Side-chain replacements in a nanobody designed against a Variovorax BLUF protein

The target is a BLUF domain-containing protein from Variovorax, or possibly one domain of it.

Target sequence: MTSHAEPQLFQYFYASQLADDAGTAMVPAILAQVRRGNADRGITGVLVFDGQSFVQYLEGPSLAVQALMSRIADDPRHTALRVLHQGALQRRRCMRYELGYAEPTADGALHELLDGDEGEQALLRFLALRSRFDIEG

Starting nanobody, numbered sequentially along the chain: QVQLQESGGGLVQAGGSLRLSCAGSGRISGRFFLAWFRQAPGKEREFVSSISSKGTWTVYRDSVKGRFTIARDNAANAVYLQMNSLKPEDTAVYYCAAYDETTGEDYWGQGTQVTVSS

Predicted starting complex, target first:
Amino acid sequence: MTSHAEPQLFQYFYASQLADDAGTAMVPAILAQVRRGNADRGITGVLVFDGQSFVQYLEGPSLAVQALMSRIADDPRHTALRVLHQGALQRRRCMRYELGYAEPTADGALHELLDGDEGEQALLRFLALRSRFDIEG
Amino acid sequence: QVQLQESGGGLVQAGGSLRLSCAGSGRISGRFFLAWFRQAPGKEREFVSSISSKGTWTVYRDSVKGRFTIARDNAANAVYLQMNSLKPEDTAVYYCAAYDETTGEDYWGQGTQVTVSS
């Protein structure tokens, strides 16, 4: 039997909007801070910001990912949080935690690409767009 | 150091209810993400429910939604799992877990047996 110390992996895929009273100039520093913390917790995934919308996929040890998601849900710097997909995960989809920026005009707004879409299909589409984002790491 | 102890398990008929409790020997209020997991014989340990340190975010495994309710009482230094409409497939050892969001350390209880007979 495996020990209780190595629980199954969990995943979250969500979208949200930068809050009206939050400045876009602060976003790069906030995202870099999040990236460092997630790496230390064994969390991998992708966070993309397009100037208005955040779209994030998170995966990792269930307790760490669940705790992170609860902090994200309580963060007043974004609004309109919509969980698009979540659940247990057998193996990771990502090698590391990546930050990306999308050009609002090049590919359209990120939320328009995901508008109405939910579930694993939307997640796979988002991850397939990874090469089009300006990824830092 | 945090030590966790579950209680409230037992034998119950299908359709019945049990309330599990988990008490901590150290302070678990305000800092710890708290969760319940379960493990049936021969199966992997699986997530059941969790509650954020503020109590504002709760998550449930799909198969227990609407039947189980997690709650925390920071003054009593405890977390609870109210289990209603129990089914034989809920039979398992239930474990309380606490995750220290500051250090990334997790703590686990010894488990309490829940057996649901048909």
């Amino acid at each position: 039997m495996t020990s209780h110390a190595e629980p199954q992996l969990f995943q979250y895929f969500y979208a949200s909007q930068l809050a009206d009273d939050a400045g876009t100039a602060m976003v790069p520093a906030i995202l870099a801070q999040v990236r460092r913390g997630n790496a230390d917790r064994g969390i991998t995934g992708v966070l993309v910001f397009d100037g208005q919308s955040f779209v994030q996929y998170l995966e990792g040890p269930s307790l760490a990912v669940q705790a992170l998601m609860s902090r994200i849900a309580d963060d007043p710097r974004h609004t309109a949080l919509r969980v698009l997909h979540q659940g247990a995960l057998q193996r990771r989809r990502c090698m590391r935690y990546e930050l990306g920026y999308a050009e609002p005009t090049a590919d359209g707004a990120l939320h328009e690409l995901l508008d109405g879409d939910e579930g694993e299909q939307a997640l796979l589409r988002f991850l397939a767009l990874r090469s089009r984002f300006d990824i830092e790491g | 150091q945090v030590q966790l102890q579950e209680s409230g398990g037992g034998l119950v008929q299908a359709g019945g209810s049990l309330r599990l409790s988990c008490a901590g020997s150290g302070r678990i209020s305000g800092r710890f993400f708290l969760a319940w997991f379960r493990q049936a014989p021969g199966k992997e340990r699986e997530f059941v429910s969790s509650i954020s340190s503020k109590g504002t975010w709760t998550v449930y495994r799909d198969s227990v939604k609407g039947r189980f309710t997690i709650a925390r009482d920071n003054a009593a230094n405890a977390v609870y799992l109210q289990m209603n409409s129990l089914k034989p497939e809920d039979t398992a050892v239930y474990y309380c877990a606490a995750y220290d969001e500051t250090t990334g350390e997790d703590y686990w209880g010894q488990g309490t047996q829940v057996t649901v007979s048909s």

All structures and changes in binding described here come from computation, not measurement.

The first variant combines S52T, T56D and T102F. In the nanobody's CDR2, Ser52 grazes target Ser70 and Thr56 hydrogen-bonds to target Asp74, while the backbone of Thr102 in CDR3 bonds to target Arg41. Together the replacements are predicted to impair binding severely. No reliable complex emerges. An aspartate facing Asp74 could be repelled, but its effect cannot be separated from the others.

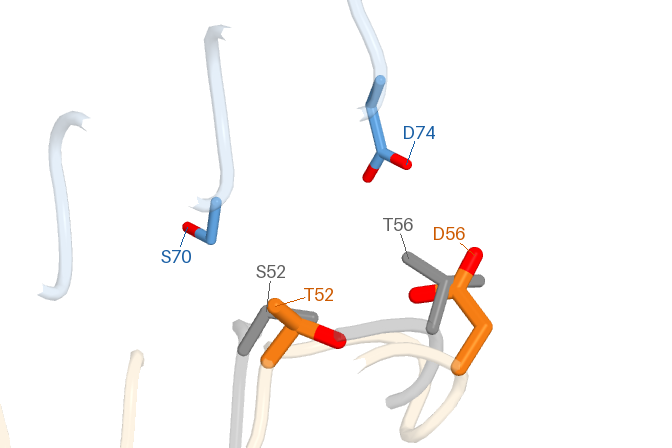
T56D and S52T beside target Ser70 and Asp74, with old side chains gray, new ones orange and target residues blue. In every panel, a dashed line is a polar contact in that particular model; the description keeps to bonds found in a majority of the models.

The next variant, again made from the starting design, carries T56R, Y99F and G104F. Thr56 bonds to target Asp74, Tyr99 in CDR3 rests on target Leu63, Ala64 and Ala67, and Gly104 lightly contacts target Arg41. Predicted binding is greatly impaired. The nanobody finds no convincing placement, so a possible charge pair with Asp74 is not enough to sustain this combination. A ring in place of glycine may crowd or restrict the loop.

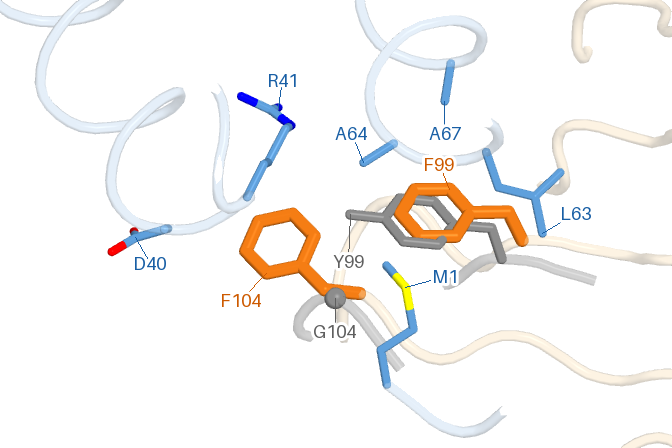
Y99F and G104F near target Arg41, Leu63, Ala64 and Ala67.

V59D alters a CDR2 valine that skims target Tyr12, Gln66 and Gln86. This replacement is predicted to impair binding. The aspartate gains a hydrogen bond to Tyr12, which probably fails to repay the cost of drawing a charged group out of water.

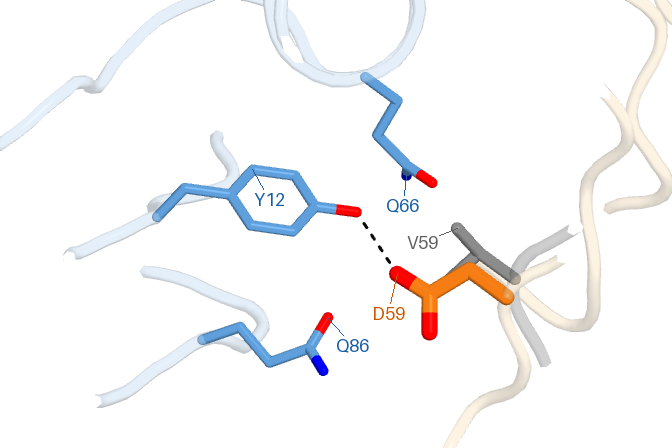
V59D with target Tyr12, Gln66 and Gln86.

A35L, A97S and Y99D all involve neighbors of target Leu63. Ala35 in CDR1 just reaches it, Ala97 in CDR3 lies against it, and Tyr99 covers it along with Ala64 and Ala67. The prediction is a large impairment of binding. With no dependable structure, the cause is uncertain, although exchanging an aromatic ring for a charge seems ill suited to this nonpolar patch.

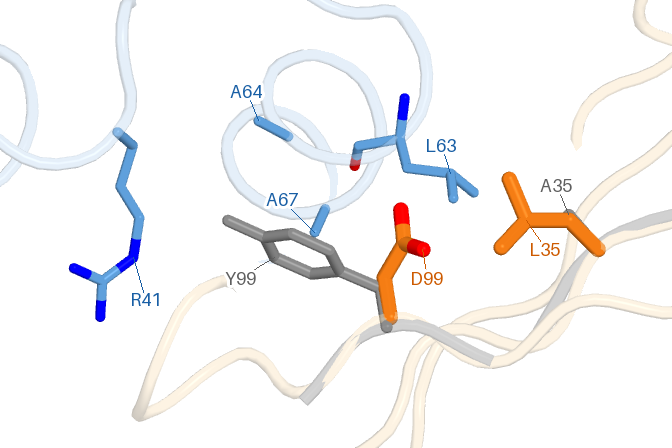
Y99D and A35L laid onto the earlier pose, near target Arg41, Leu63, Ala64 and Ala67.

F33P removes a CDR1 ring that spans Leu63, Gln66, Ala67 and Ser70 on a target helix. Predicted binding is essentially unchanged. Proline keeps contact with Ala67 and Ser70, and nanobody Ser50, Ser52 and Tyr60 gain contacts with target Gln66, Ser70 and Gln86, respectively. Nanobody Trp57 loses Ser70, and Glu101 loses its backbone bond to target Arg41. These changes may offset one another, and the starting design remains the working design.

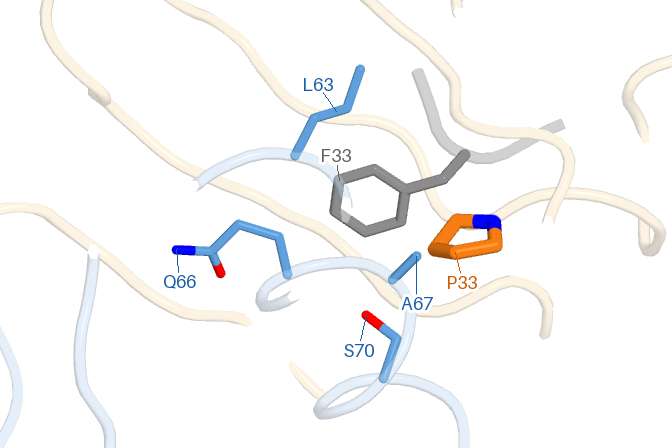
F33P with target Leu63, Gln66, Ala67 and Ser70.

A97M lengthens the small CDR3 side chain that sits against target Leu63. On its own, it is predicted to impair binding sharply. No trustworthy arrangement of the complex is found. Since methionine is also nonpolar, the likely difficulty is size, with little room available beside Leu63.

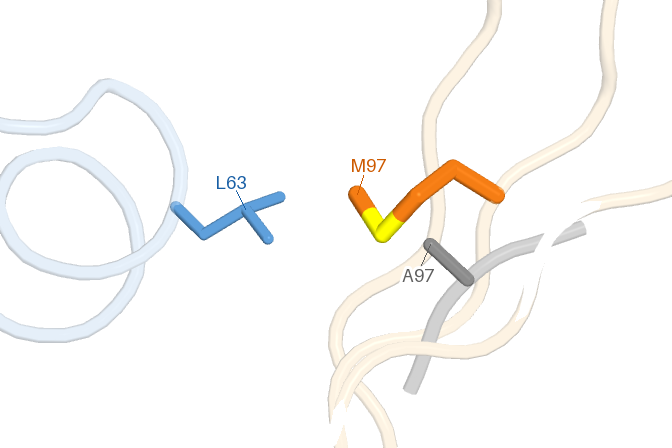
A97M beside target Leu63.

T102E changes the CDR3 residue whose backbone bonds to target Arg41. It has no appreciable effect on predicted binding and is not retained. The bond persists, as suits an interaction made by the main chain, and nanobody Ser50 gains a bond to target Gln66. The new carboxylate forms no salt bridge with Arg41.

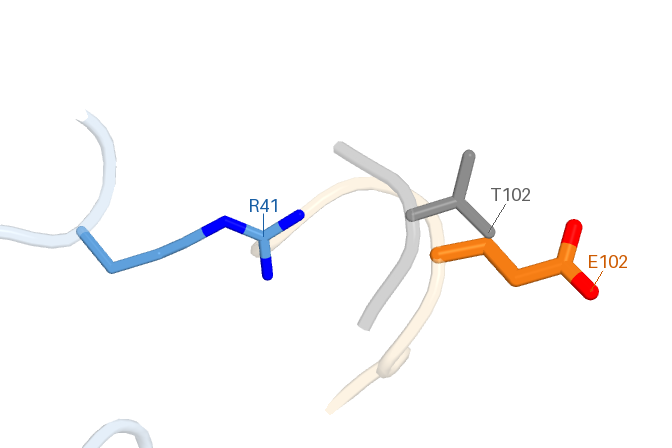
T102E beside target Arg41.

F33W enlarges the ring lying across target Leu63, Gln66, Ala67 and Ser70. The model predicts impaired binding. Tryptophan keeps these contacts except for Leu63. Nanobody Ser50 and Val59 gain contacts, but the bonds from nanobody Arg45 to target Gln8 and from Thr56 to target Asp74 disappear, as does the packing of Ala97 on Leu63. The larger ring may shift the nanobody off its seat.

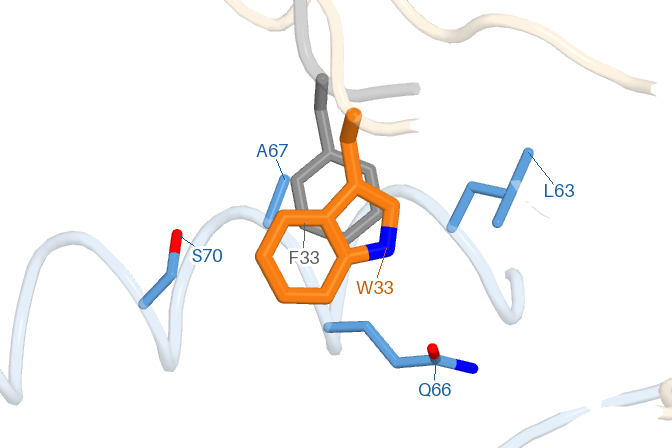
F33W with target Leu63, Gln66, Ala67 and Ser70.

S52A, K54N and E101P are introduced together. In CDR2, Ser52 and Lys54 make only glancing contact with target Ser70 and Asp74, respectively. Glu101 in CDR3 touches target Ala67, forms a salt bridge with Arg71 and bonds to Arg41 through its backbone. Binding is predicted to stay about the same, and the variant is set aside. Ala52 still grazes Ser70, Asn54 bonds to Asp74, and Pro101 keeps only the backbone bond. The salt bridge is either dispensable or offset by the new hydrogen bond.

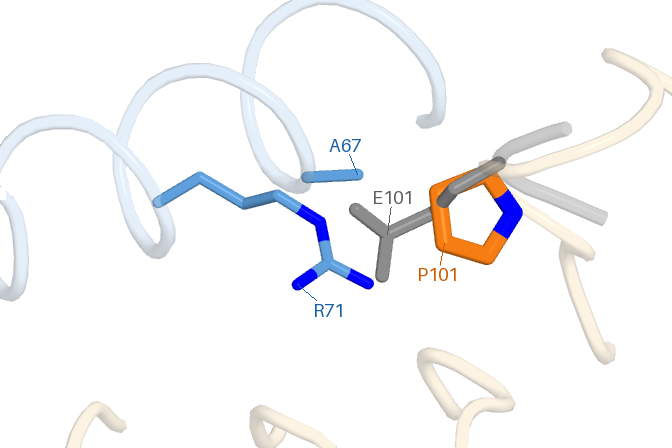
E101P near target Ala67 and Arg71.

F33T puts a small, branched residue in place of the ring on target Leu63, Gln66, Ala67 and Ser70. It is predicted to improve binding, and this variant becomes the working design. Threonine only brushes Gln66 and Ala67, nanobody Ser50 now packs against Gln66, and Glu101 loses its salt bridge to target Arg71. Less bulk may let neighboring residues settle against the helix. Proline brought no such gain, however, so size cannot be the whole explanation.

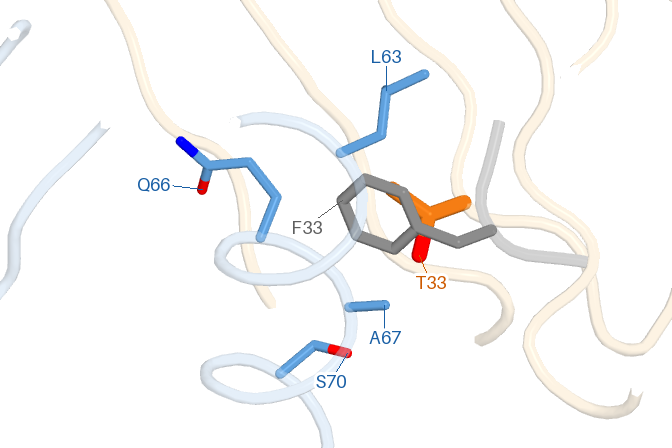
F33T with target Leu63, Gln66, Ala67 and Ser70.

On this new background, S50F replaces a CDR2 serine that both touches and hydrogen-bonds to target Gln66. Predicted binding hardly moves, so serine is kept. The ring gives up the bond and lies across Gln66, Ala67 and Ser70, much of the surface once covered by nanobody Phe33. The added packing plausibly balances the lost bond.

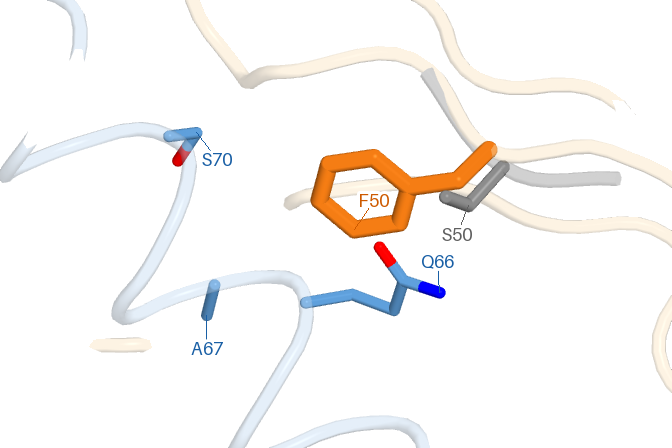
S50F with target Gln66, Ala67 and Ser70.

The following variant combines A35V, E101T and D106K. Ala35 is at the edge of contact with target Leu63, Glu101 touches target Ala67, and Asp106 in CDR3 rests on Leu63. The set is predicted to leave binding much as it was and is not carried forward. Val35 packs against Leu63 and Gln66, Thr101 adds bonds to target Arg41 and Arg71, and Lys106 keeps Leu63 while forming a salt bridge with target Glu6. Nanobody Ser52 and Val59 also gain contacts. The richer contact pattern does not explain the flat result.

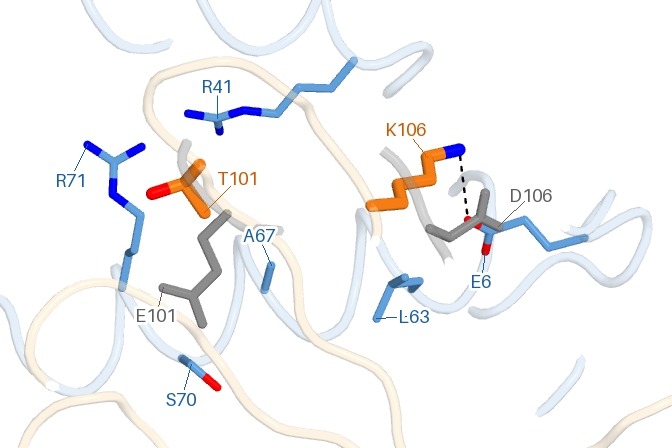
E101T and D106K with target Glu6, Arg41, Leu63, Ala67, Ser70 and Arg71.

S50D places a negative charge where the serine packs and bonds with target Gln66. A severe impairment of binding is predicted. The complex can no longer be modelled with confidence. Because the much larger phenylalanine is tolerated, a poorly hydrated charge is a likelier cause than bulk.

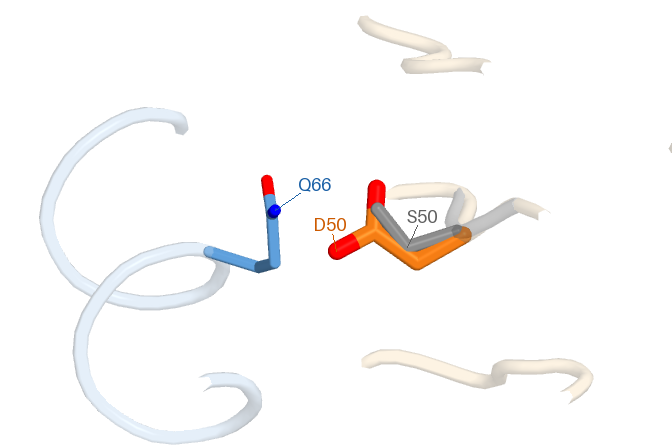
S50D laid onto the earlier pose, beside target Gln66.

S50R, V59T and Y99V come next. Ser50 bonds to target Gln66, Val59 now leans on the same residue, and Tyr99 covers target Leu63, Ala64 and Ala67. This combination is predicted to impair binding. Arg50 bonds to Gln66 and Ser70, but Thr59 only skims target Tyr12 and Gln86, and Val99 no longer reaches Ala64. Nanobody Thr33 and Glu101 gain contacts, while Trp57 loses Ser70. Either reduced nonpolar coverage or the charge at position 50 could be responsible.

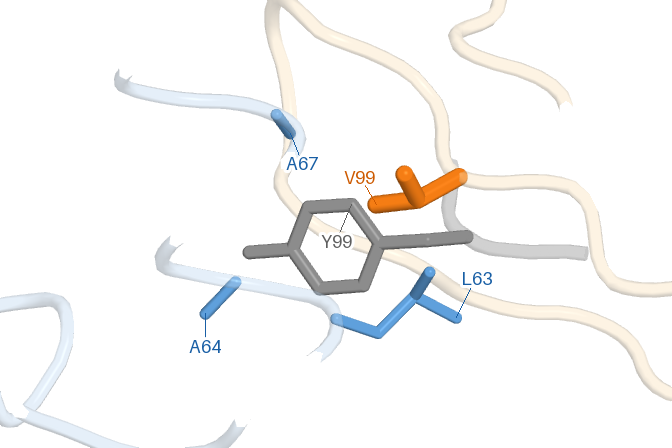
Y99V with target Leu63, Ala64 and Ala67.

Another variant carries T33L, Y99F and E105T. Thr33 brushes target Gln66 and Ala67, Tyr99 lies on target Leu63, Ala64 and Ala67, and Glu105 in CDR3 has no lasting contact with the target. No clear change in binding is predicted, and the working design stands. Leu33 packs against Gln66 and Ala67, Phe99 preserves the tyrosine's packing, and Thr105 stays out of contact, while nanobody Trp57 loses target Val83. Y99F alone is therefore unlikely to explain the earlier loss with T56R and G104F.

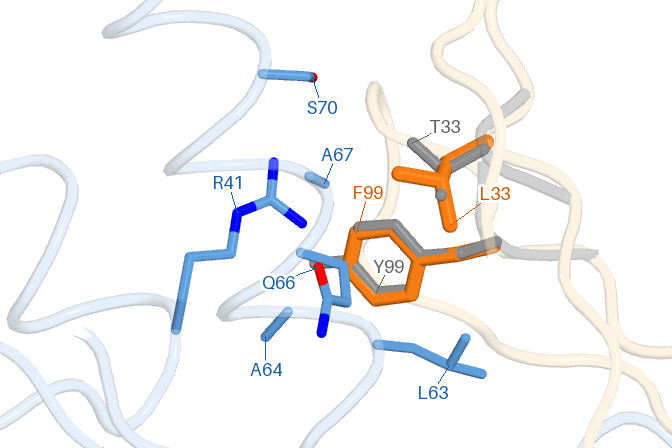
Y99F and T33L with target Arg41, Leu63, Ala64, Gln66, Ala67 and Ser70.

A97D, E101G and D106E all fall in CDR3, where Ala97 and Asp106 contact target Leu63 and Glu101 contacts target Ala67. Binding is predicted to be heavily impaired. No credible binding geometry remains. A larger, charged residue in the apparently tight space at position 97 is a plausible cause, although glycine could also loosen the loop.

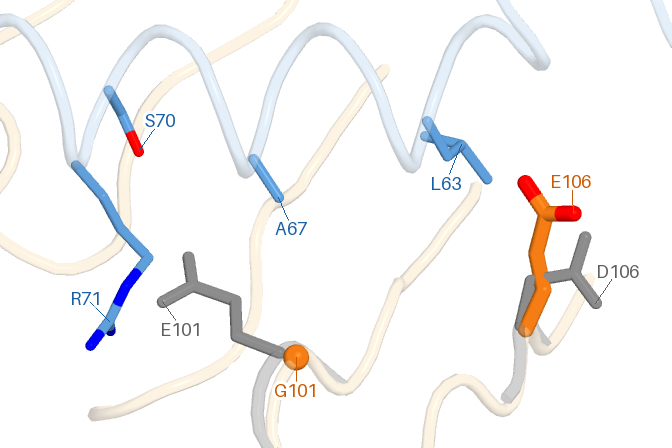
E101G and D106E laid onto the earlier pose, near target Leu63, Ala67, Ser70 and Arg71.

F32Y, T33L and D106E are then combined. Phe32 in CDR1 makes no persistent contact, Thr33 lightly touches target Gln66 and Ala67, and Asp106 rests on target Leu63. These replacements are predicted to improve binding, and all are kept. Leu33 packs against Gln66 and Ala67, Glu106 maintains contact with Leu63, and Tyr32 remains off the interface. Leucine may fill the space without a ring's bulk, but it also appeared in a neutral variant, so no single replacement can be credited.

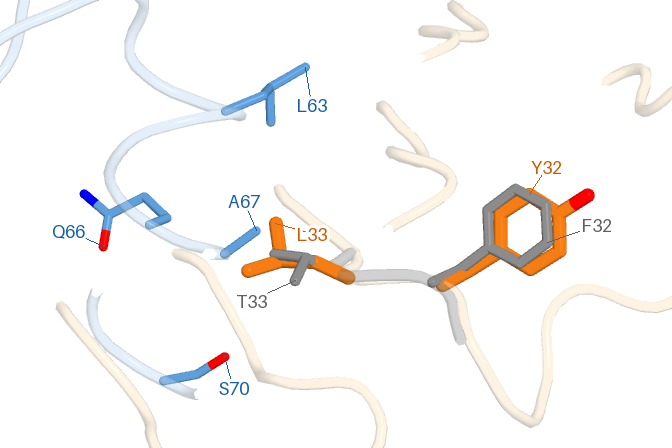
T33L and F32Y near target Leu63, Gln66, Ala67 and Ser70.

This last variant is the best overall. It differs from the start by F32Y, F33L and D106E and is predicted to bind far better, although its modelled interface carries only moderate confidence.

Final nanobody: QVQLQESGGGLVQAGGSLRLSCAGSGRISGRYLLAWFRQAPGKEREFVSSISSKGTWTVYRDSVKGRFTIARDNAANAVYLQMNSLKPEDTAVYYCAAYDETTGEEYWGQGTQVTVSS

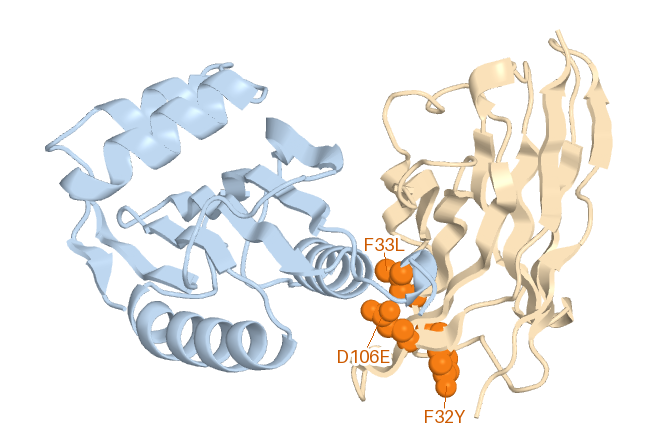
The final complex, with the target pale blue, the nanobody pale orange and the side chains that differ from the start as orange spheres.

The predictions favor a binder that fits closely around the target helix running from Ser62 to Asp74. Target Leu63 is central, enclosed by nanobody Phe37, Ala97, Tyr99, Glu106 and Trp108. Here the models favor a small alanine at position 97 and an aromatic ring at 99. Against target Gln66 and Ala67, the best designs have threonine or leucine at 33, and either serine or phenylalanine is acceptable at 50.

Around this center, nanobody Trp57 covers target Met69, Ser70, Ala73, Leu81 and Val83, and Phe47 meets target Phe10 and Gln66. Nanobody Thr56 bonds to target Asp74, Tyr99 and the Thr102 backbone to Arg41, and the Arg45 backbone to Gln8. Several of these nanobody residues are never varied, so their importance is inferred from the structure. Positions 101 and 102 appear more permissive, and the salt bridge to target Arg71 is not required. The predictions argue against tryptophan at 33, added bulk at 97 and aspartate at 50 or 59, and they do not reliably reward extra polar contacts.